Mutating a nanobody against molybdopterin-guanine dinucleotide biosynthesis protein A

The target is molybdopterin-guanine dinucleotide biosynthesis protein A from Nitrosomonadales, possibly a single domain of it: MRATTNTEQNQAAGIIPWRVLKVNALPVFQLSVQFIDGTEGIVDMAAFLRRDCGIFESLRDAGMFSTAHIENGAVTWENGLDLAPDRMYDELQNAEVYVVR

The starting nanobody, numbered sequentially along its chain, is: QVQLQESGGGLVQPGGSLRLSCAASGSSVSDYPMGWYRQAPGKQREQVATISSYGRTAYADSVKGRFTISRDNAKNTVYLQMNSLKPEDTAVYYCNAENYGGFTGYQESWGQGTQVTVSS

This is the structural model for those sequences.
Amino acid sequence: MRATTNTEQNQAAGIIPWRVLKVNALPVFQLSVQFIDGTEGIVDMAAFLRRDCGIFESLRDAGMFSTAHIENGAVTWENGLDLAPDRMYDELQNAEVYVVR
Amino acid sequence: QVQLQESGGGLVQPGGSLRLSCAASGSSVSDYPMGWYRQAPGKQREQVATISSYGRTAYADSVKGRFTISRDNAKNTVYLQMNSLKPEDTAVYYCNAENYGGFTGYQESWGQGTQVTVSS
Repeated sequence: MRATTNTEQNQAAGIIPWRVLKVNALPVFQLSVQFIDGTEGIVDMAAFLRRDCGIFESLRDAGMFSTAHIENGAVTWENGLDLAPDRMYDELQNAEVYVVR
Repeated sequence: QVQLQESGGGLVQPGGSLRLSCAASGSSVSDYPMGWYRQAPGKQREQVATISSYGRTAYADSVKGRFTISRDNAKNTVYLQMNSLKPEDTAVYYCNAENYGGFTGYQESWGQGTQVTVSS
């Protein structure tokens, strides 16, 4: 997928840097992400999923976790859950790994 | 669900200033990334300014240095301060909030818009 085309479509008004362009699910409940501005990083969900995580409990199933993909500029799973990309973006400005608490 | 209501539009001379307000109800403005968009007649809606739920801002190149987005949590309101206005800034301005992390997936809330006209 060409980033320029998606950038133009997603940014009909032009400027949100926290749109996620690519995601890959990695072992031990991690995500590799790339944002539209080229920012890259790892989102580590393992500790979060081990504790009482409410509606995210379904992601403890590795099969479900592996369905991670991009919808509307955000990481989304097949069951309809998504993650707010603006928090993820902000954390990855300060570190290469965002450990979700 | 958050409801948004813009105000503060009007007629202003080139070089003038306006401050737009986007009052939210039903939820806190700090729970959402929020933004201002504009649409001139016959043109596509374009994003002007955005503020993340944690306060990071970004601006379109055409308004950078002239417009400032801000948030007042106590008044549950997002502002767009518009300085050094030009005729090309003439448009209907819309406030937007993005909602993530729910069972219903990604949702957007929009205000009804406020007209800004810059004319000598």

All structures and binding outcomes here are computed, not measured.

The binder's Ile51, in CDR2, only grazes the target's Trp18. Is predicted binding preserved, improved or reduced following Ile51Arg? Preserved. Arginine also just grazes Trp18, and the binder's Ala58 picks up a contact with target Ile15. Position 51 seems too peripheral to matter much. The starting design remains the parent, meaning the best design so far, on which each trial builds.

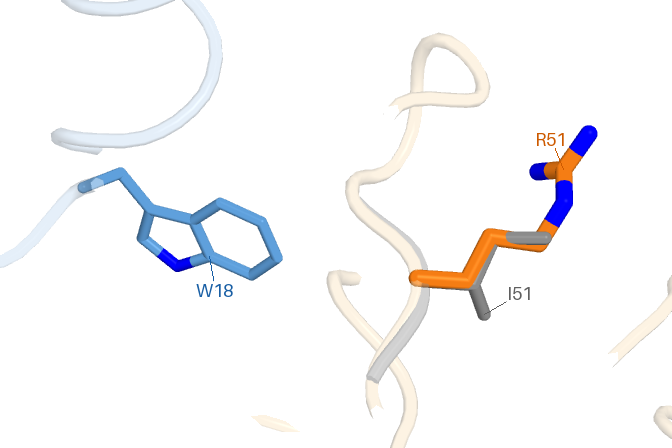
Ile51Arg beside target Trp18, with the old side chain in gray, the new one in orange and target residues in blue. These views use one predicted model apiece and draw its polar contacts as dashes; some don't hold up in repeat predictions, and the text doesn't count them.

In CDR3, the binder's Phe103 rests against target Ile55 and Leu81. Judge the Phe103Val variant: does predicted binding drop? No, it climbs. Valine keeps the contact with Ile55 and gives up Leu81. A compact hydrophobic side chain may fit here more easily than a ring, though the contacts alone do not explain the gain. Phe103Val is carried forward.

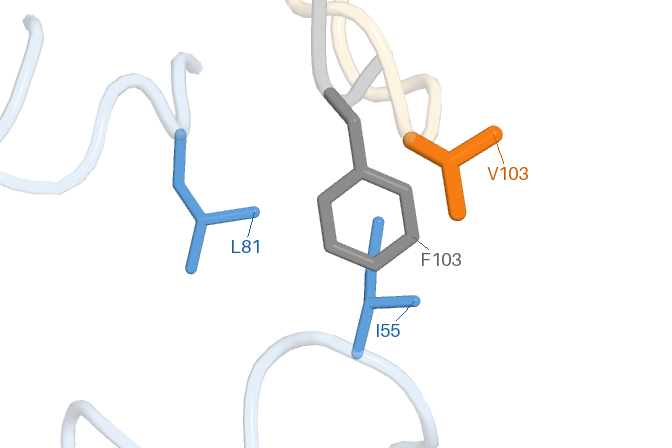
Phe103Val with target Ile55 and Leu81.

The binder's Thr50, in CDR2, lies against target Ile15, Ile16 and Trp18. Its Tyr100, in CDR3, hydrogen-bonds to target Arg19 and covers Ala74, Asp82, Leu83, Ala84 and Pro85. Is a variant with both Thr50Glu and Tyr100Asn predicted to bind worse than the parent? Yes, far worse. It cannot be placed on the target with confidence. A charge in a hydrophobic patch and the loss of a broad ring could each be costly, and this trial cannot separate them. Neither is kept.

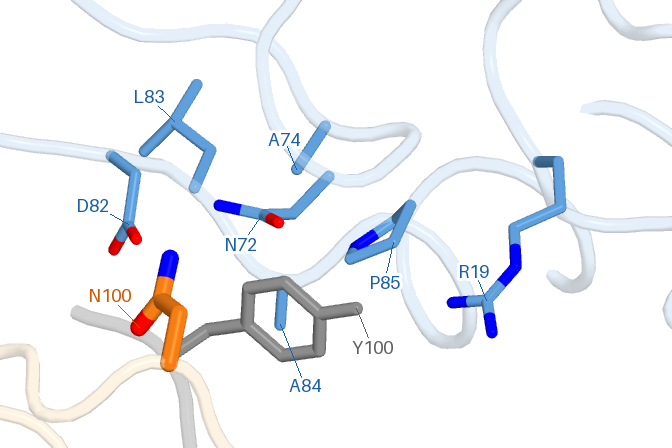
Tyr100Asn, with the variant laid onto the parent's pose, near target Arg19, Asn72, Ala74 and Asp82 through Pro85.

Hypothetically, would Tyr100Leu alone, replacing that same ring over target Ala74 and Asp82 through Pro85, make predicted binding worse or better? Much worse. Again no reliable binding pose emerges. Leucine is hydrophobic but lacks tyrosine's flat face and hydroxyl, which suggests that nonpolar character is not enough here. Tyr100 stays.

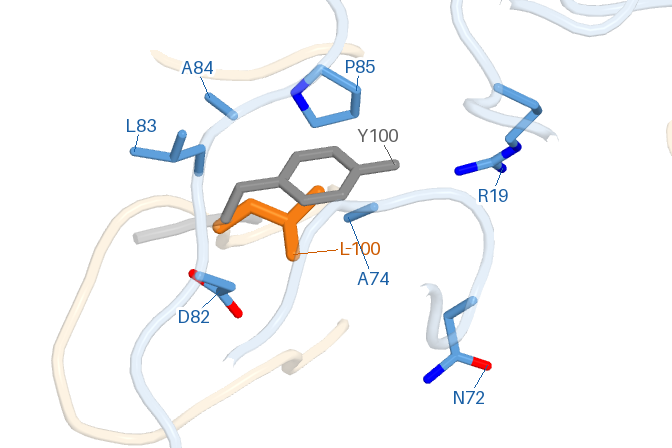
Tyr100Leu near target Arg19, Asn72, Ala74 and Asp82 through Pro85.

The binder's Ser53, in CDR2, hydrogen-bonds to target Asp86 through both backbone and side chain. Does Ser53Arg preserve, improve or reduce predicted binding? It reduces it. Arginine keeps the backbone bond and forms a salt bridge with Asp86, but other contacts go: binder Pro33 with target Trp18, binder Ser52 with target Asp90, and binder Tyr100 with target Leu83. The long side chain probably disturbs a close fit, costing more than the salt bridge returns. Ser53 is retained.

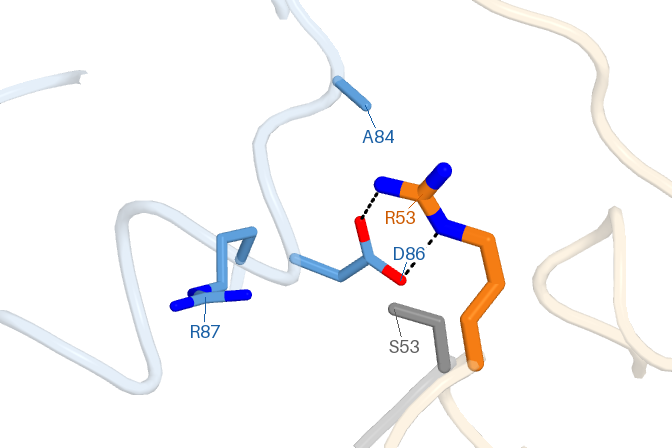
Ser53Arg with target Ala84, Asp86 and Arg87.

In CDR1, the binder's Pro33 sits against target Trp18 and Asp86. Judge the Pro33Val variant: does modelled binding drop? Yes, it drops. Valine touches the same residues, but the binder's Ser52 loses its hydrogen bond to target Asp90. Proline's rigid ring may help hold the neighboring loops in place. The parent is unchanged.

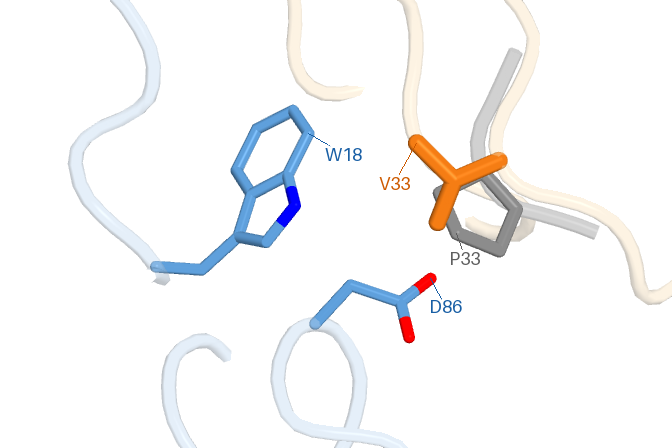
Pro33Val with target Trp18 and Asp86.

The binder's Tyr54, in CDR2, lies along target Arg87, Asp90 and Glu91, hydrogen-bonding to Arg87 and Glu91. Its Gly102, in CDR3, brushes target Ile55 and Asp82. Is a variant with Tyr54Arg and Gly102Ile expected to bind worse than the parent? No, better. Arg54 forms a salt bridge with Glu91 and still lies against Arg87, despite their like charges. Ile102 lightly touches Ile55, Leu81 and Asp82. A positive charge may suit the acidic residues of this target helix, but the credit cannot be divided from this trial. Both mutations are carried forward.

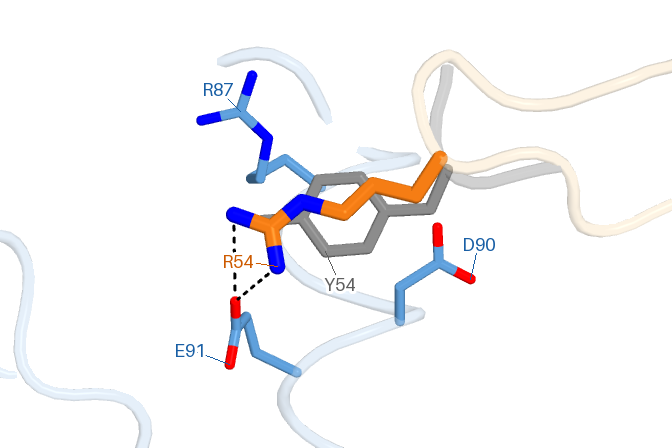
Tyr54Arg with target Arg87, Asp90 and Glu91.

The binder's Arg54 now rests on target Arg87 and pairs with Glu91, while its Ala58, also in CDR2, skims target Ile15 and Pro17. Would Arg54Asn together with Ala58Tyr make predicted binding worse or better? Much worse. Asn54 hardly reaches the helix. Tyr58 settles against Pro17 and Trp18 and hydrogen-bonds to Asp90, but binder Thr50 loses target Ile16, and binder Arg56 loses target Tyr89. The missing charge, crowding by the new ring, or both could be responsible. Neither mutation is kept.

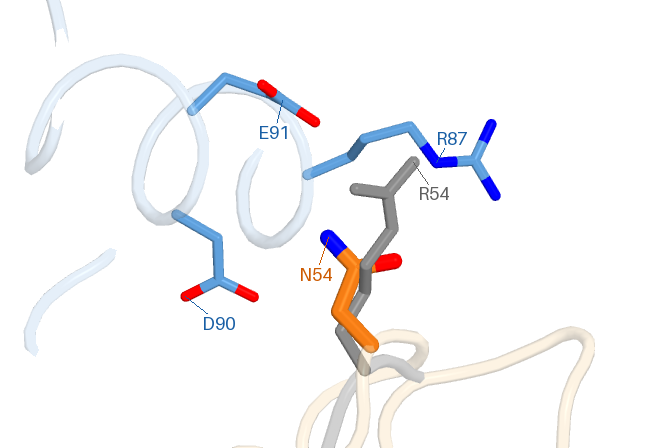
Arg54Asn with target Arg87, Asp90 and Glu91.

The binder's Ser28, in CDR1, has no lasting contact with the target. Is predicted binding preserved, improved or reduced following Ser28Thr? Reduced. Threonine makes no lasting contact either, so the interface offers no explanation. Its branched side chain might alter the loop's shape. Ser28 stays.

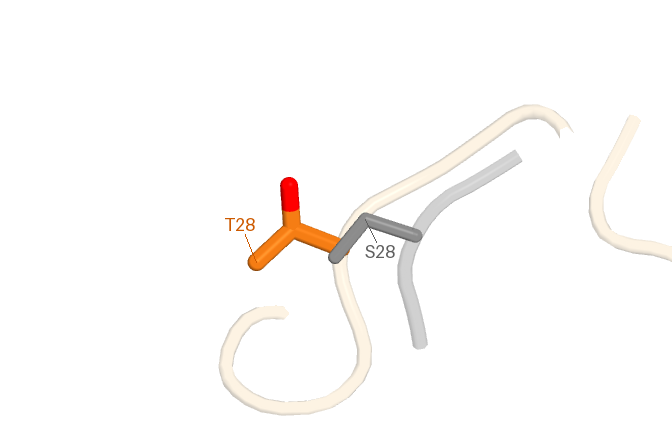
Ser28Thr, with no target residue close enough to be drawn.

In CDR3, the binder's Asn99 likewise makes no steady contact with the target. Judge the Asn99Arg variant: does predicted binding drop? No, it climbs. Arg99 also stays clear of the target, so direct contacts do not account for the gain. It might influence the loop's conformation or add distant attraction to the target's acidic residues. Asn99Arg joins the parent.

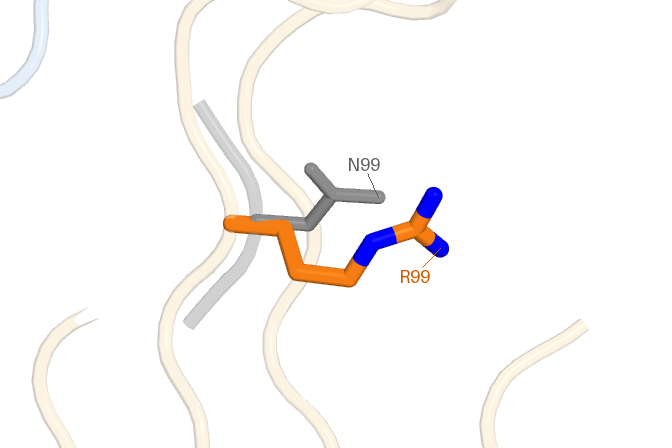
Asn99Arg, with no target residue near enough to be shown.

The binder's Tyr106, in CDR3, leans on target Asn72, and its backbone hydrogen-bonds to target Asp82. Is the Tyr106Leu variant predicted to bind worse than the parent? Yes, far worse. Yet leucine keeps both interactions, and new backbone hydrogen bonds join binder Gly101 to target Asp82 and binder Gly105 to target Gly80. The contacts do not explain the loss; perhaps the aromatic ring supports the shape of CDR3. Tyr106 is retained.

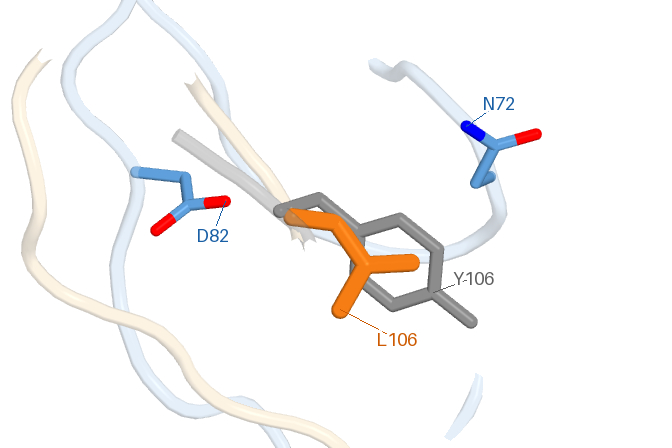
Tyr106Leu with target Asn72 and Asp82.

The binder's Tyr59, in CDR2, makes only glancing contact with target Ile15. Hypothetically, would Tyr59Phe make modelled binding worse or better? Neither. Phenylalanine touches Ile15 just as lightly, and the binder's framework residue Gln47 loses its hydrogen bond to the Ile15 backbone without evident cost. The tyrosine hydroxyl appears dispensable, but with nothing gained the parent stands.

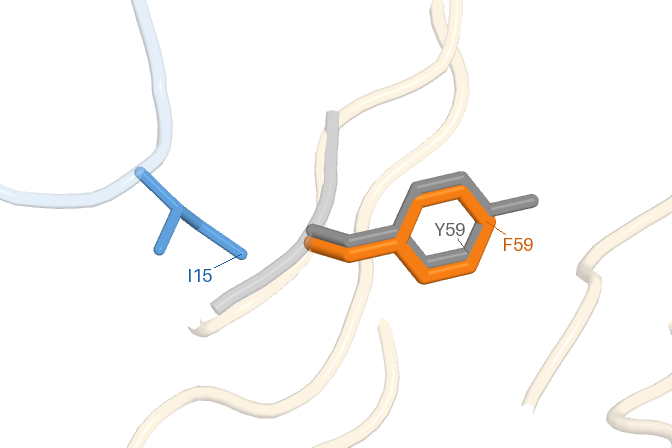
Tyr59Phe beside target Ile15.

In the current parent, the binder's Tyr100 still covers target Ala74 and Asp82 through Pro85, though without the hydrogen bond to Arg19. Does Tyr100Asp preserve, improve or reduce predicted binding? It reduces it sharply, leaving no dependable pose. Aspartate would bring a negative charge near Asp82, but since neutral leucine also fares badly, the likelier common cause is loss of the ring's broad packing. The mutation is dropped.

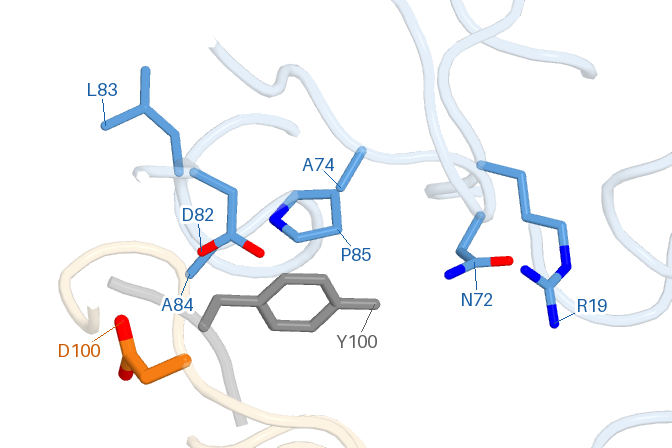
Tyr100Asp near target Arg19, Asn72, Ala74 and Asp82 through Pro85.

The binder's Tyr106 meets target Asn72 and bonds through its backbone to Asp82. Judge the Tyr106Val variant: does predicted binding drop? Yes, steeply. Valine holds no steady contact with the target. Taken with the leucine result, this suggests that a smaller aliphatic side chain cannot stand in for the ring. Tyr106 again stays.

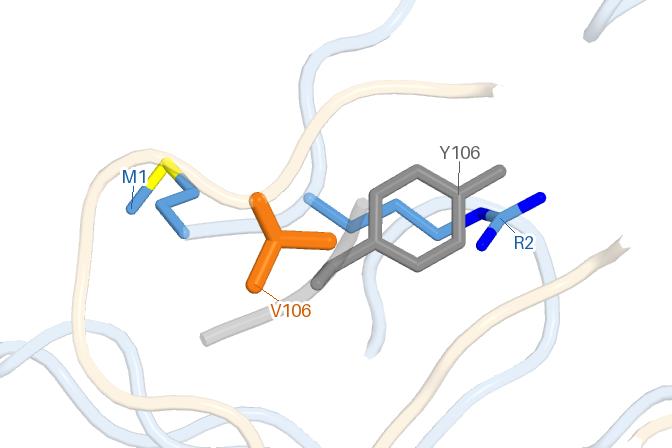
Tyr106Val, with the old binder laid onto the new pose and target Met1 and Arg2 drawn.

In the parent's present model, binder Arg54 lies against target Asp90 and the like-charged Arg87, while binder Tyr59 grazes target Ile15. Is a variant with Arg54Lys and Tyr59Asp expected to bind worse than the parent? No, it is about equivalent. Lys54 makes the same contacts as arginine, and Asp59 still only grazes Ile15. Unless the effects cancel, either long, positive side chain serves at 54, and position 59 is permissive. Neither mutation is adopted.

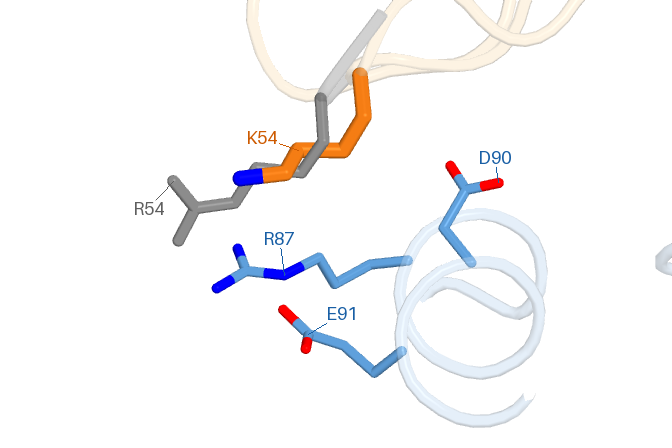
Arg54Lys with target Arg87, Asp90 and Glu91.

Would Arg54Tyr, which restores the binder's original residue against target Arg87 and Asp90, make predicted binding worse or better? Worse. Tyrosine lies along Arg87, Asp90 and Glu91 and hydrogen-bonds to Glu91, yet the added contact does not help. This single change shows that the predictions prefer arginine in this parent, plausibly because attraction to the acidic residues outweighs repulsion from Arg87. Arg54 stays.

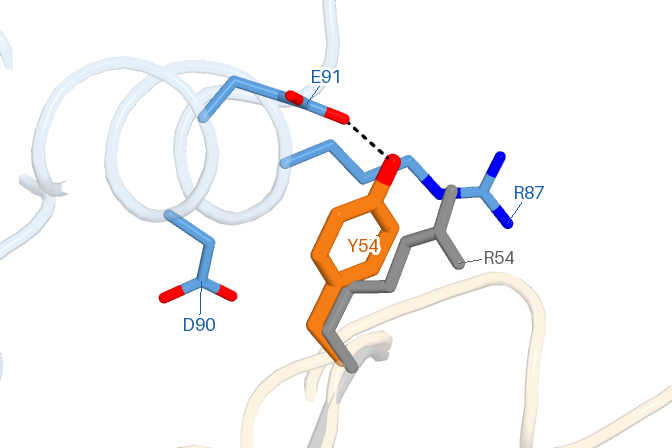
Arg54Tyr with target Arg87, Asp90 and Glu91.

The binder's Pro33 rests on target Trp18 and Asp86, and its Ile102 brushes target Ile55, Leu81 and Asp82. Is predicted binding preserved, improved or reduced following Pro33Asn with Ile102Gly? Greatly reduced. Asn33 scarcely reaches its partners, and Gly102 has no steady contact. Binder Arg54 gains a salt bridge with target Asp90, and binder Tyr100 a hydrogen bond to the target's Asn72 backbone. However, CDR2 loses the Thr50 contact with target Ile15, the Ser52 bond to Asp90 and the Ser53 backbone bond to Asp86. That echoes Pro33Val and fits a role for proline in positioning CDR2, though losing Ile102 may contribute. Neither mutation is kept.

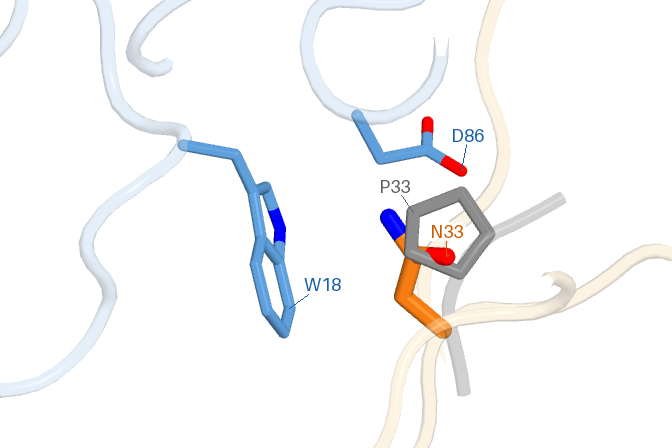
Pro33Asn with target Trp18 and Asp86.

The best design overall carries Tyr54Arg, Asn99Arg, Gly102Ile and Phe103Val. It has a confidently modelled interface and is predicted to bind far better than the starting nanobody: QVQLQESGGGLVQPGGSLRLSCAASGSSVSDYPMGWYRQAPGKQREQVATISSRGRTAYADSVKGRFTISRDNAKNTVYLQMNSLKPEDTAVYYCNAERYGIVTGYQESWGQGTQVTVSS

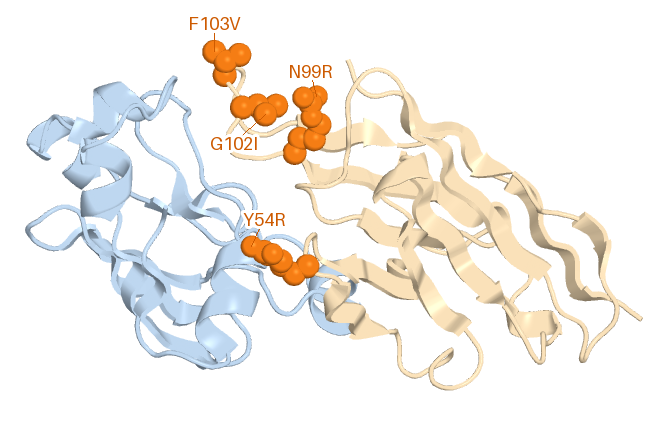
The whole final complex, with the target in pale blue, the binder in pale orange and side chains that differ from the start as orange spheres.

Against this target, the predictions favor keeping the binder's CDR3 tyrosines: Tyr100 spread over target Ala74 and Asp82 through Pro85, and Tyr106 beside target Asn72. Around them, the backbones of binder Gly101 and Tyr106 bond to target Asp82, and binder Glu98 pairs with target Arg19. Valine is preferred to phenylalanine at 103, against target Ile55. Arg99 is favored without steady contact, while the separate value of Ile102 is unresolved.

On the target helix spanning Asp86 to Glu91, the predictions favor a small hydrogen-bonding serine at binder position 53 and a long, positive side chain at 54, arginine or probably lysine. Binder Ser52 and Arg56 both engage target Asp90. The hydrophobic stretch of target Ile15, Ile16 and Trp18 is met by binder Gln47, Thr50 and Pro33, with proline preferred to the alternatives tried. Binder positions 51 and 59 appear tolerant.

The predictions argue against smaller, nonaromatic residues at 100 or 106, bulk at 53, replacing Pro33, and threonine at 28. Glu50, Asn54 and Tyr58 are suspect, but each was tried only alongside another mutation. A new salt bridge or hydrogen bond is not enough by itself, since several variants gain one and are still predicted to bind worse.